# Refining a minibinder against the flagellar chaperone FliS

FliS is a flagellar secretion chaperone, here from Pseudomonadota. The site considered is largely helical, with a hydrophobic surface bordered by charged residues and a loop.

Target sequence: MANKRRGANAYRSVGVSSTVPYSDSMQLIQLLFNGLVETLATAEGHFSRNDIEGKGASIERALKILGGLQSSLNFEDGKELARNLSDIYDYASRQLLKANISNNIDIIREVKSLIVEIDSAWQTLPTAINQRSVSMAS

Starting binder, 66 residues in three helices: MDEEDITEEELIEFIKDFALSMKFSLVDDETKELIYEVAKELYESDKGEIFRKLYRIIQKMKEILK

Backbone model:
């Protein structure tokens, strides 16, 4: 107990000034997934119109968002699930590159469908956690 | 795919692990306990099906990506 309080709190106080509540972090996650879903929908449109420049730009943006999601994974508390999500984000990135090279819209649709399911779960969480946190703060 | 492959405790743990899978902010022990209670409530609600579906998708992807 003393070691945990001394070591962990000192590190957080000195190295990182983290004052963001969990609910604000959940909102950031929601923004990232919303941006990714919207970017994949935009990419789908560019593929259907054979818009080479728009296709490349939207794939690049999607890759950046996936990289951010992947680098933000908590392997310590998320355990094996976080590793599975990391592998899924890596797979999604590889598939987006493949779709761009092969000009294959079906790959974009498969990636979008996978991301939408993860997004749906994230959208479900924040409301319940926010309500519980407010109740405890009373 | 059989939706009965996951037990109650396994799904509750999955929901907890999912909620804790990102690190944009500090999550202390009190928040982790709150998240566990929320996971139990989600399991008992109609929202639990969203997580059962996601669990099956992730298991399928694990096999594909092996």
């Amino acid at each position: 107990m003393a070691n945990k309080r001394r070591g962990a709190n000192a590190y957080r106080s000195v190295g990182v000034s983290s004052t963001v509540p969990y609910s604000d972090s959940m909102q950031l996650i929601q923004l990232l997934f919303n941006g990714l879903v919207e970017t994949l929908a935009t990419a789908e449109g560019h593929f259907s119109r054979n818009d080479i420049e728009g296709k490349g730009a939207s794939i690049e943006r999607a890759l950046k968002i996936l990289g951010g999601l992947q680098s933000s994974l908590n392997f310590e508390d998320g355990k094996e699930l976080a590793r599975n999500l990391s592998d899924i984000y890596d797979y999604a990135s590889r598939q987006l590159l493949k779709a761009n090279i092969s000009n294959n819209i079906d790959i974009i649709r498969e990636v979008k469908s996978l991301i939408v399911e993860i997004d749906s779960a994230w959208q479900t969480l924040p409301t319940a956690i926010n309500q519980r946190s407010v109740s405890m703060a009373s | 795919m059989d939706e009965e492959d996951i037990t109650e405790e396994e799904l509750i743990e999955f929901i907890k692990d999912f909620a804790l899978s990102m690190k944009f902010s500090l999550v202390d022990d009190e928040t982790k306990e709150l998240i566990y209670e929320v996971a139990k409530e989600l399991y008992e609600s109609d929202k639990g099906e969203i997580f059962r579906k996601l669990y099956r998708i992730i298991q399928k992807m694990k096999e594909i990506l092996k």

All structures and outcomes below reflect a prediction of the interface, not an experiment. Each candidate is made from, and compared with, the best design so far, and its mutations are kept only if it improves on that design. Mutations always refer to the binder.

## Candidate 1: I15F

I15F is predicted to be strongly deleterious. In binder helix 1, I15 only grazes target L125, and with phenylalanine there the binder can no longer be placed reliably. The ring may be too bulky, but there are no dependable contacts to confirm this.

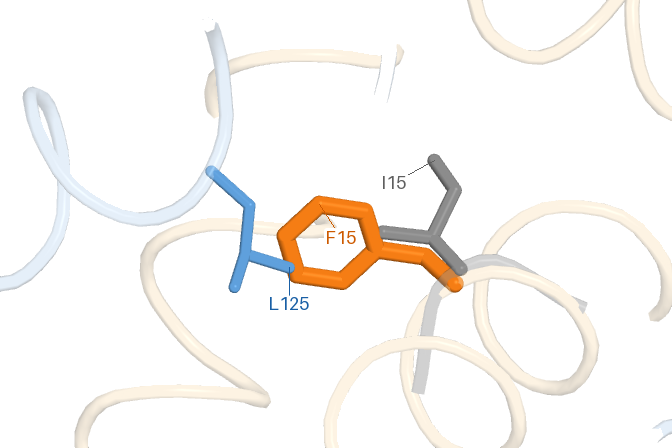
I15F near target L125, with the old side chain in gray, the new one in orange and the target in blue. In every panel, a dashed line is a polar contact in that particular model; only those that persist from model to model count as bonds in the text.

## Candidate 2: D17R + S25M

With D17R + S25M, the modelled interaction gets stronger. In helix 1, arginine keeps the aspartate's contact with target L81, reaches G78 and K79, and hydrogen-bonds to the D77 backbone, despite the nearby positive charge of K79. In the binder's loop, methionine rests on target Y22, which serine only brushed. Either change could explain the gain, and both are carried forward.

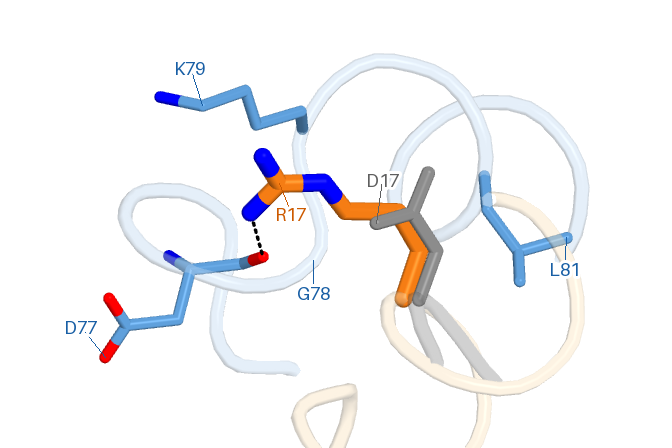
D17R with target D77, G78, K79 and L81.

## Candidate 3: F24I

F24I is predicted to be neutral. This loop residue keeps its packing and backbone hydrogen bond with target S25 and stays against I29, while trading target L32 and S72 for L28. A smaller hydrophobic side chain seems adequate, but without a gain the binder retains F24.

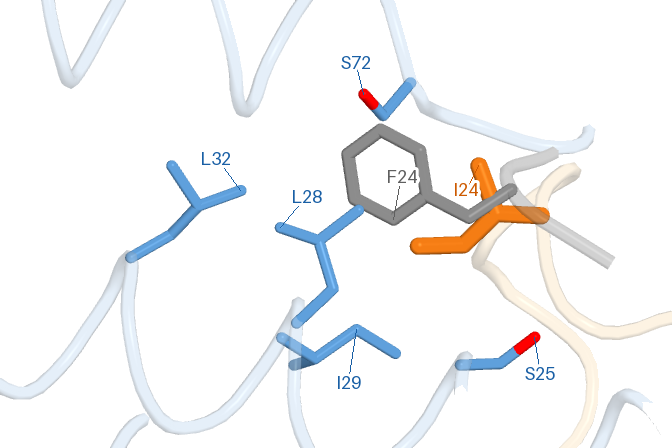
F24I with target S25, L28, I29, L32 and S72.

## Candidate 4: F18L + F51L + K53R + L65F

The calculation disfavors F18L + F51L + K53R + L65F. Binder F18, in helix 1, sits among target L81, I118, A121, W122 and L125, and leucine fails to reach I118. In helix 3, F51L loses target T124, K53R preserves the salt bridge to E117, and L65F adds I88. Shrinking two aromatic residues plausibly loosens the packing, although no single mutation can be blamed.

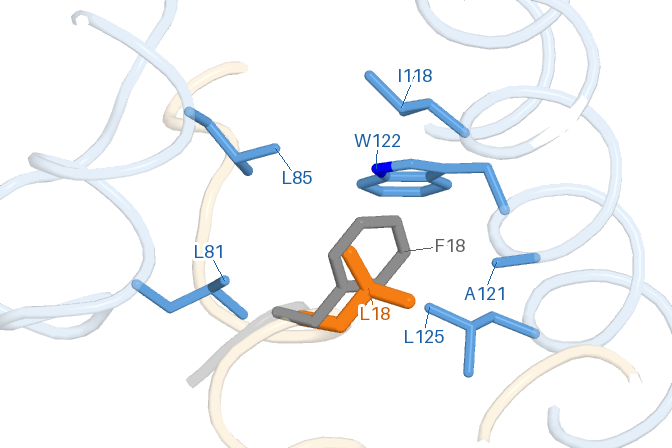
F18L with target L81, L85, I118, A121, W122 and L125.

## Candidate 5: F18W

F18W is predicted to destabilize the complex greatly. Tryptophan keeps the phenylalanine's partners and adds target L85, but binder L42 and I50 lose target A128 and T124, respectively. The larger ring may wedge the surfaces apart, so that a local gain in contact costs packing elsewhere.

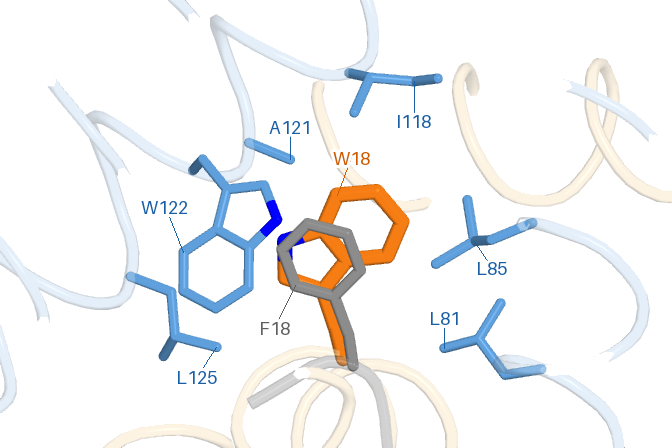
F18W with target L81, L85, I118, A121, W122 and L125.

## Candidate 6: F14Y + R17K + L20E + L54I

F14Y + R17K + L20E + L54I makes the modelled interaction much weaker. In helix 1, tyrosine still touches target L81 and lysine still bonds to the D77 backbone, but L20E sets a carboxylate against that acidic residue. In helix 3, L54I trades target I118 for A121. Binder M22 also loses target S72 and L73. Charge repulsion and disturbed packing are both possible causes.

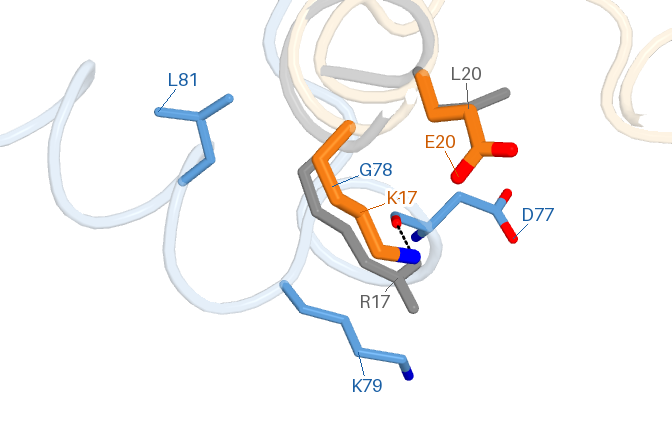
R17K and L20E with target D77, G78, K79 and L81.

## Candidate 7: L34M

L34M is predicted to be beneficial. In helix 2, leucine lies against target R132, whereas methionine also reaches I129. Its flexible, unbranched chain probably follows this hydrophobic surface more closely. The mutation joins the best design so far.

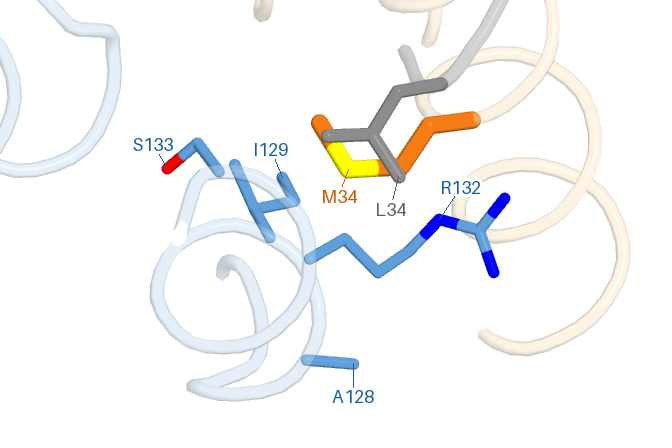
L34M with target A128, I129, R132 and S133.

## Candidate 8: F18Y + I35K

F18Y + I35K is disfavored by the calculation. Tyrosine stays in the phenylalanine's pocket and hydrogen-bonds to the backbone of target I118. In helix 2, I35K gives up target Y22 and I129 without finding a lasting partner, and binder K23 loses its backbone bond to target S72. The cost could come from lost packing or from burying a hydroxyl.

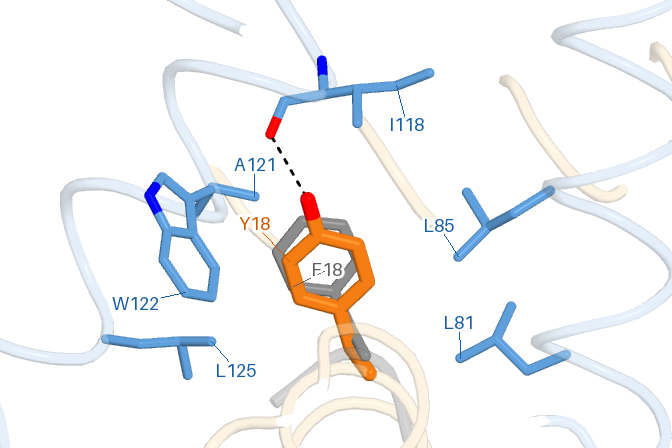
F18Y with target L81, L85, I118, A121, W122 and L125.

## Candidate 9: F24Y + L54E

For F24Y + L54E, the prediction is a large destabilization. Tyrosine keeps target I29 but loses S25 and S72. L54E places a negative charge against hydrophobic target I118 and close to acidic E117, while binder F18 loses I118. Burying a carboxylate beside a like charge is usually costly, though the loop mutation may contribute too.

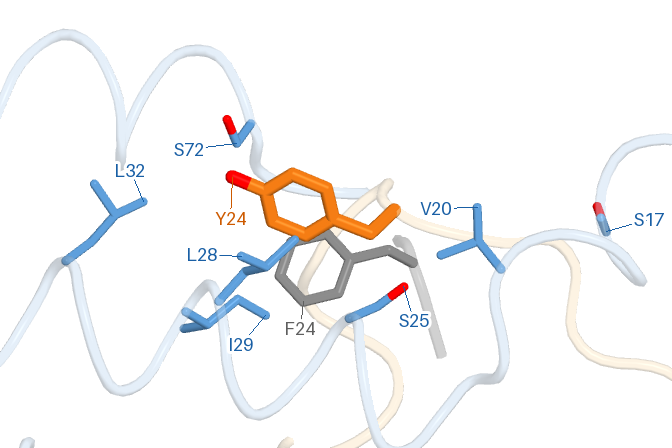
F24Y with target residues including S25, I29 and S72.

## Candidate 10: M22L + K53R

With M22L + K53R, the modelled interaction gets weaker. At the end of helix 1, M22L shifts from target L69, S72 and L73 toward Y22, S25 and M26, and binder F24 loses its packing on target S25 and I29. Arginine keeps the salt bridge to target E117, so the rearrangement around the leucine is the likelier cause.

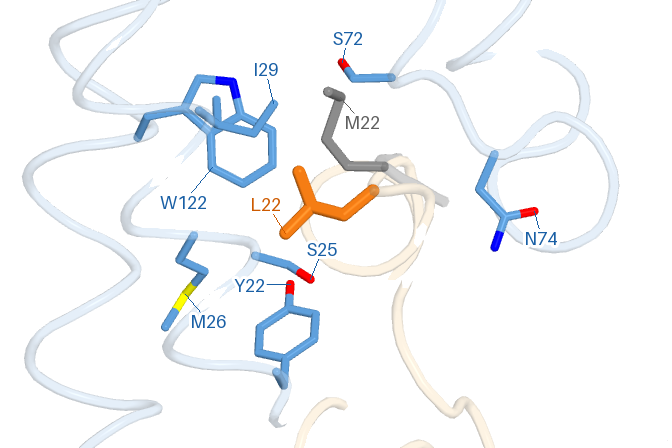
M22L with target Y22, S25, M26, I29, S72, N74 and W122.

## Candidate 11: F18L + F51H

F18L + F51H is predicted to be highly deleterious. The two phenylalanines cover a target patch that includes I118, A121, W122 and T124, and without them no reliable binding arrangement emerges. A smaller residue paired with a more polar one probably leaves this patch poorly matched.

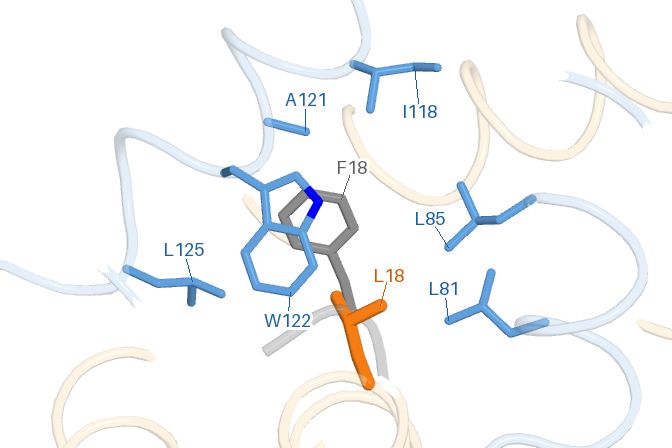
F18L with target L81, L85, I118, A121, W122 and L125.

## Candidate 12: F24I + K53R

The calculation favors F24I + K53R, and both mutations are kept. Isoleucine lies against target S25 and M26, and arginine maintains the salt bridge to E117. Binder S21 and V38 gain target A82 and A128, respectively. The earlier neutral result for F24I hints that arginine helps, but that background lacked L34M, so the credit remains uncertain.

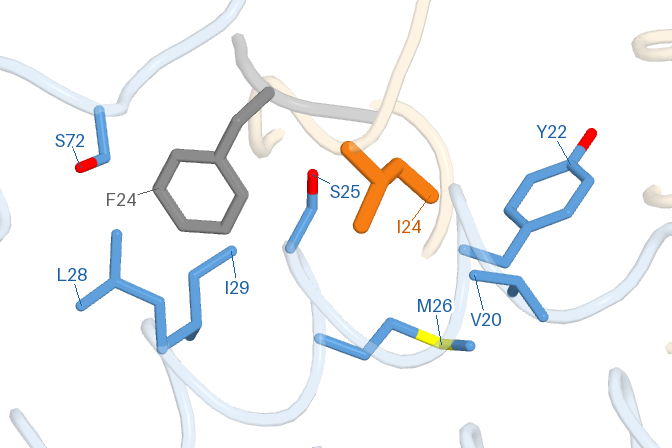
F24I with target residues including S25, M26, I29 and S72.

## Candidate 13: M25I + I50K

M25I + I50K is predicted to destabilize the complex. In the loop, isoleucine loses the methionine's hold on target Y22. In helix 3, I50K exchanges packing on target S120 and A121 for a hydrogen bond to S120 and contact with T124. Lost hydrophobic contact at either position could be responsible.

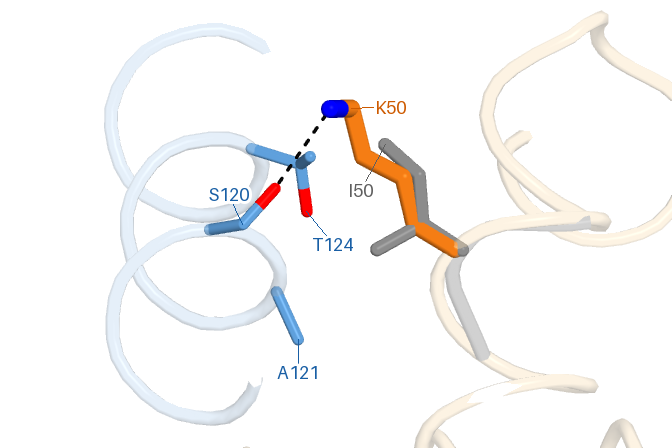
I50K with target S120, A121 and T124.

## Candidate 14: R53N

R53N weakens the modelled interaction. Arginine lies along target E117 and forms a salt bridge with it, whereas the short, neutral asparagine hardly reaches it. This position appears to need length and positive charge.

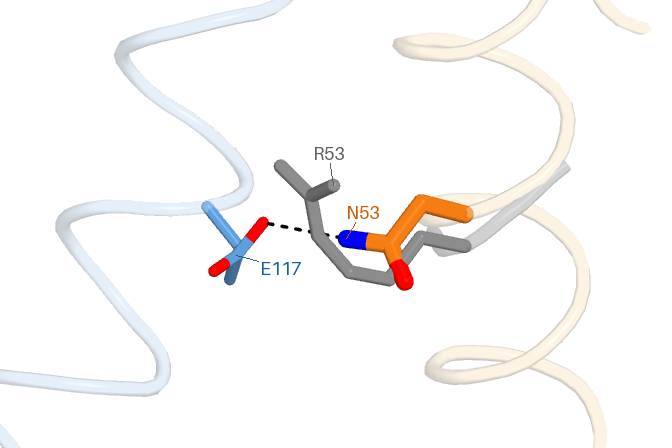
R53N with target E117.

## Candidate 15: I50K + I58V

I50K + I58V leaves the modelled interaction essentially unchanged and is not kept. Lysine again bonds to target S120, and valine, farther along helix 3, preserves the contacts with target L81 and N84. Unless these mutations offset each other, lysine is tolerated, which points to M25I as the likelier problem in candidate 13.

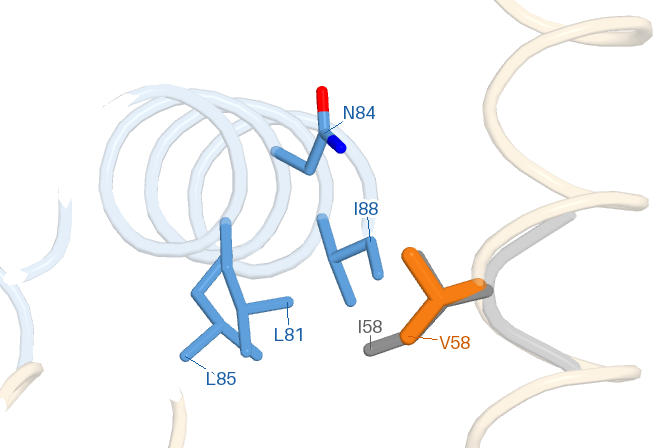
I58V with target L81, N84, L85 and I88.

## Candidate 16: S21D + V27P + K32R + L65F

S21D + V27P + K32R + L65F is strongly disfavored by the calculation. V27P loses its packing on target D77, and K32R loses its salt bridge to the same residue despite keeping the charge. S21D replaces backbone pairing with target N74 by a different hydrogen bond, and L65F again adds target I88. A loosened grip on the target's loop is a plausible explanation.

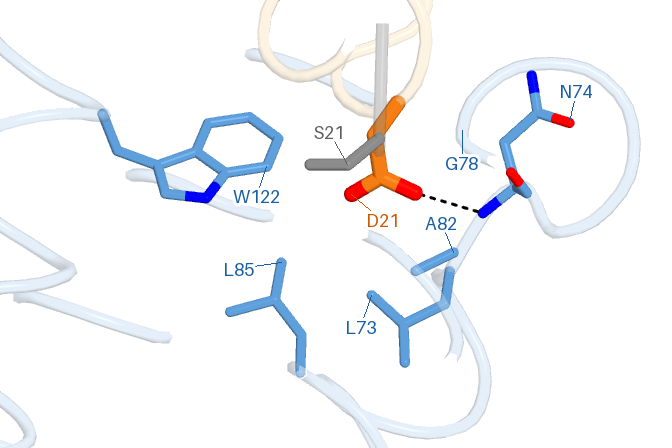
S21D with target L73, N74, G78, A82, L85 and W122.

## Candidate 17: K23G + E41D + F51W + K66Q

K23G + E41D + F51W + K66Q is predicted to stabilize the complex, and all four are kept. Tryptophan retains target A121, adds L125 and hydrogen-bonds to T124. In helix 2, aspartate preserves the salt bridge to target R132. Glycine gives up the lysine's bonds to target S71 and S72, while binder position 66 has no lasting contact before or after. The tryptophan may outweigh these losses, but its effect is not isolated.

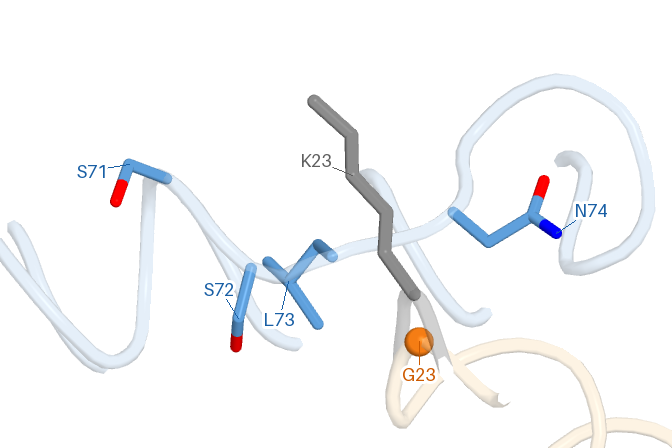
K23G with target S71, S72, L73 and N74.

## The resulting design

Candidate 17 is the best design overall, with a confidently modelled interface and a much stronger predicted interaction than the start. It carries D17R + K23G + F24I + S25M + L34M + E41D + F51W + K53R + K66Q.

Final sequence: MDEEDITEEELIEFIKRFALSMGIMLVDDETKEMIYEVAKDLYESDKGEIWRRLYRIIQKMKEILQ

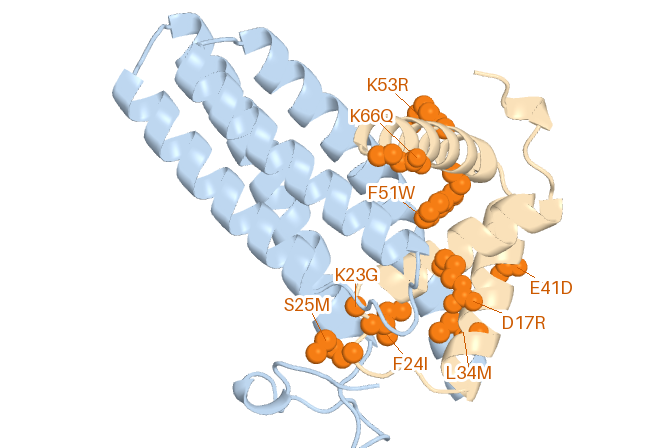
The final complex, with the target in pale blue, the binder in pale orange and side chains that differ from the start as orange spheres.

## What FliS wants from a binder

The predictions favor a closely fitted hydrophobic center. Binder position 18 prefers phenylalanine against target I118, W122 and L125, and the best designs flank it with methionine at 22, an aromatic residue at 51 and leucine at 54. Methionine at binder position 34 extends the packing to target I129, and favored designs also have hydrophobic side chains at binder positions 24, 25 and 35.

At the rim, the predictions favor polar partners with suitable reach: binder R53 for target E117, binder R17 and K32 for target D77, and an acidic residue at binder position 41 for target R132.

They disfavor phenylalanine at binder position 15, tryptophan at 18 and asparagine at 53. With less certainty, because the mutations come in groups, they also argue against leucine at 18, 22 or 51, acidic residues at 20 or 54, lysine at 35, and changes that release target D77.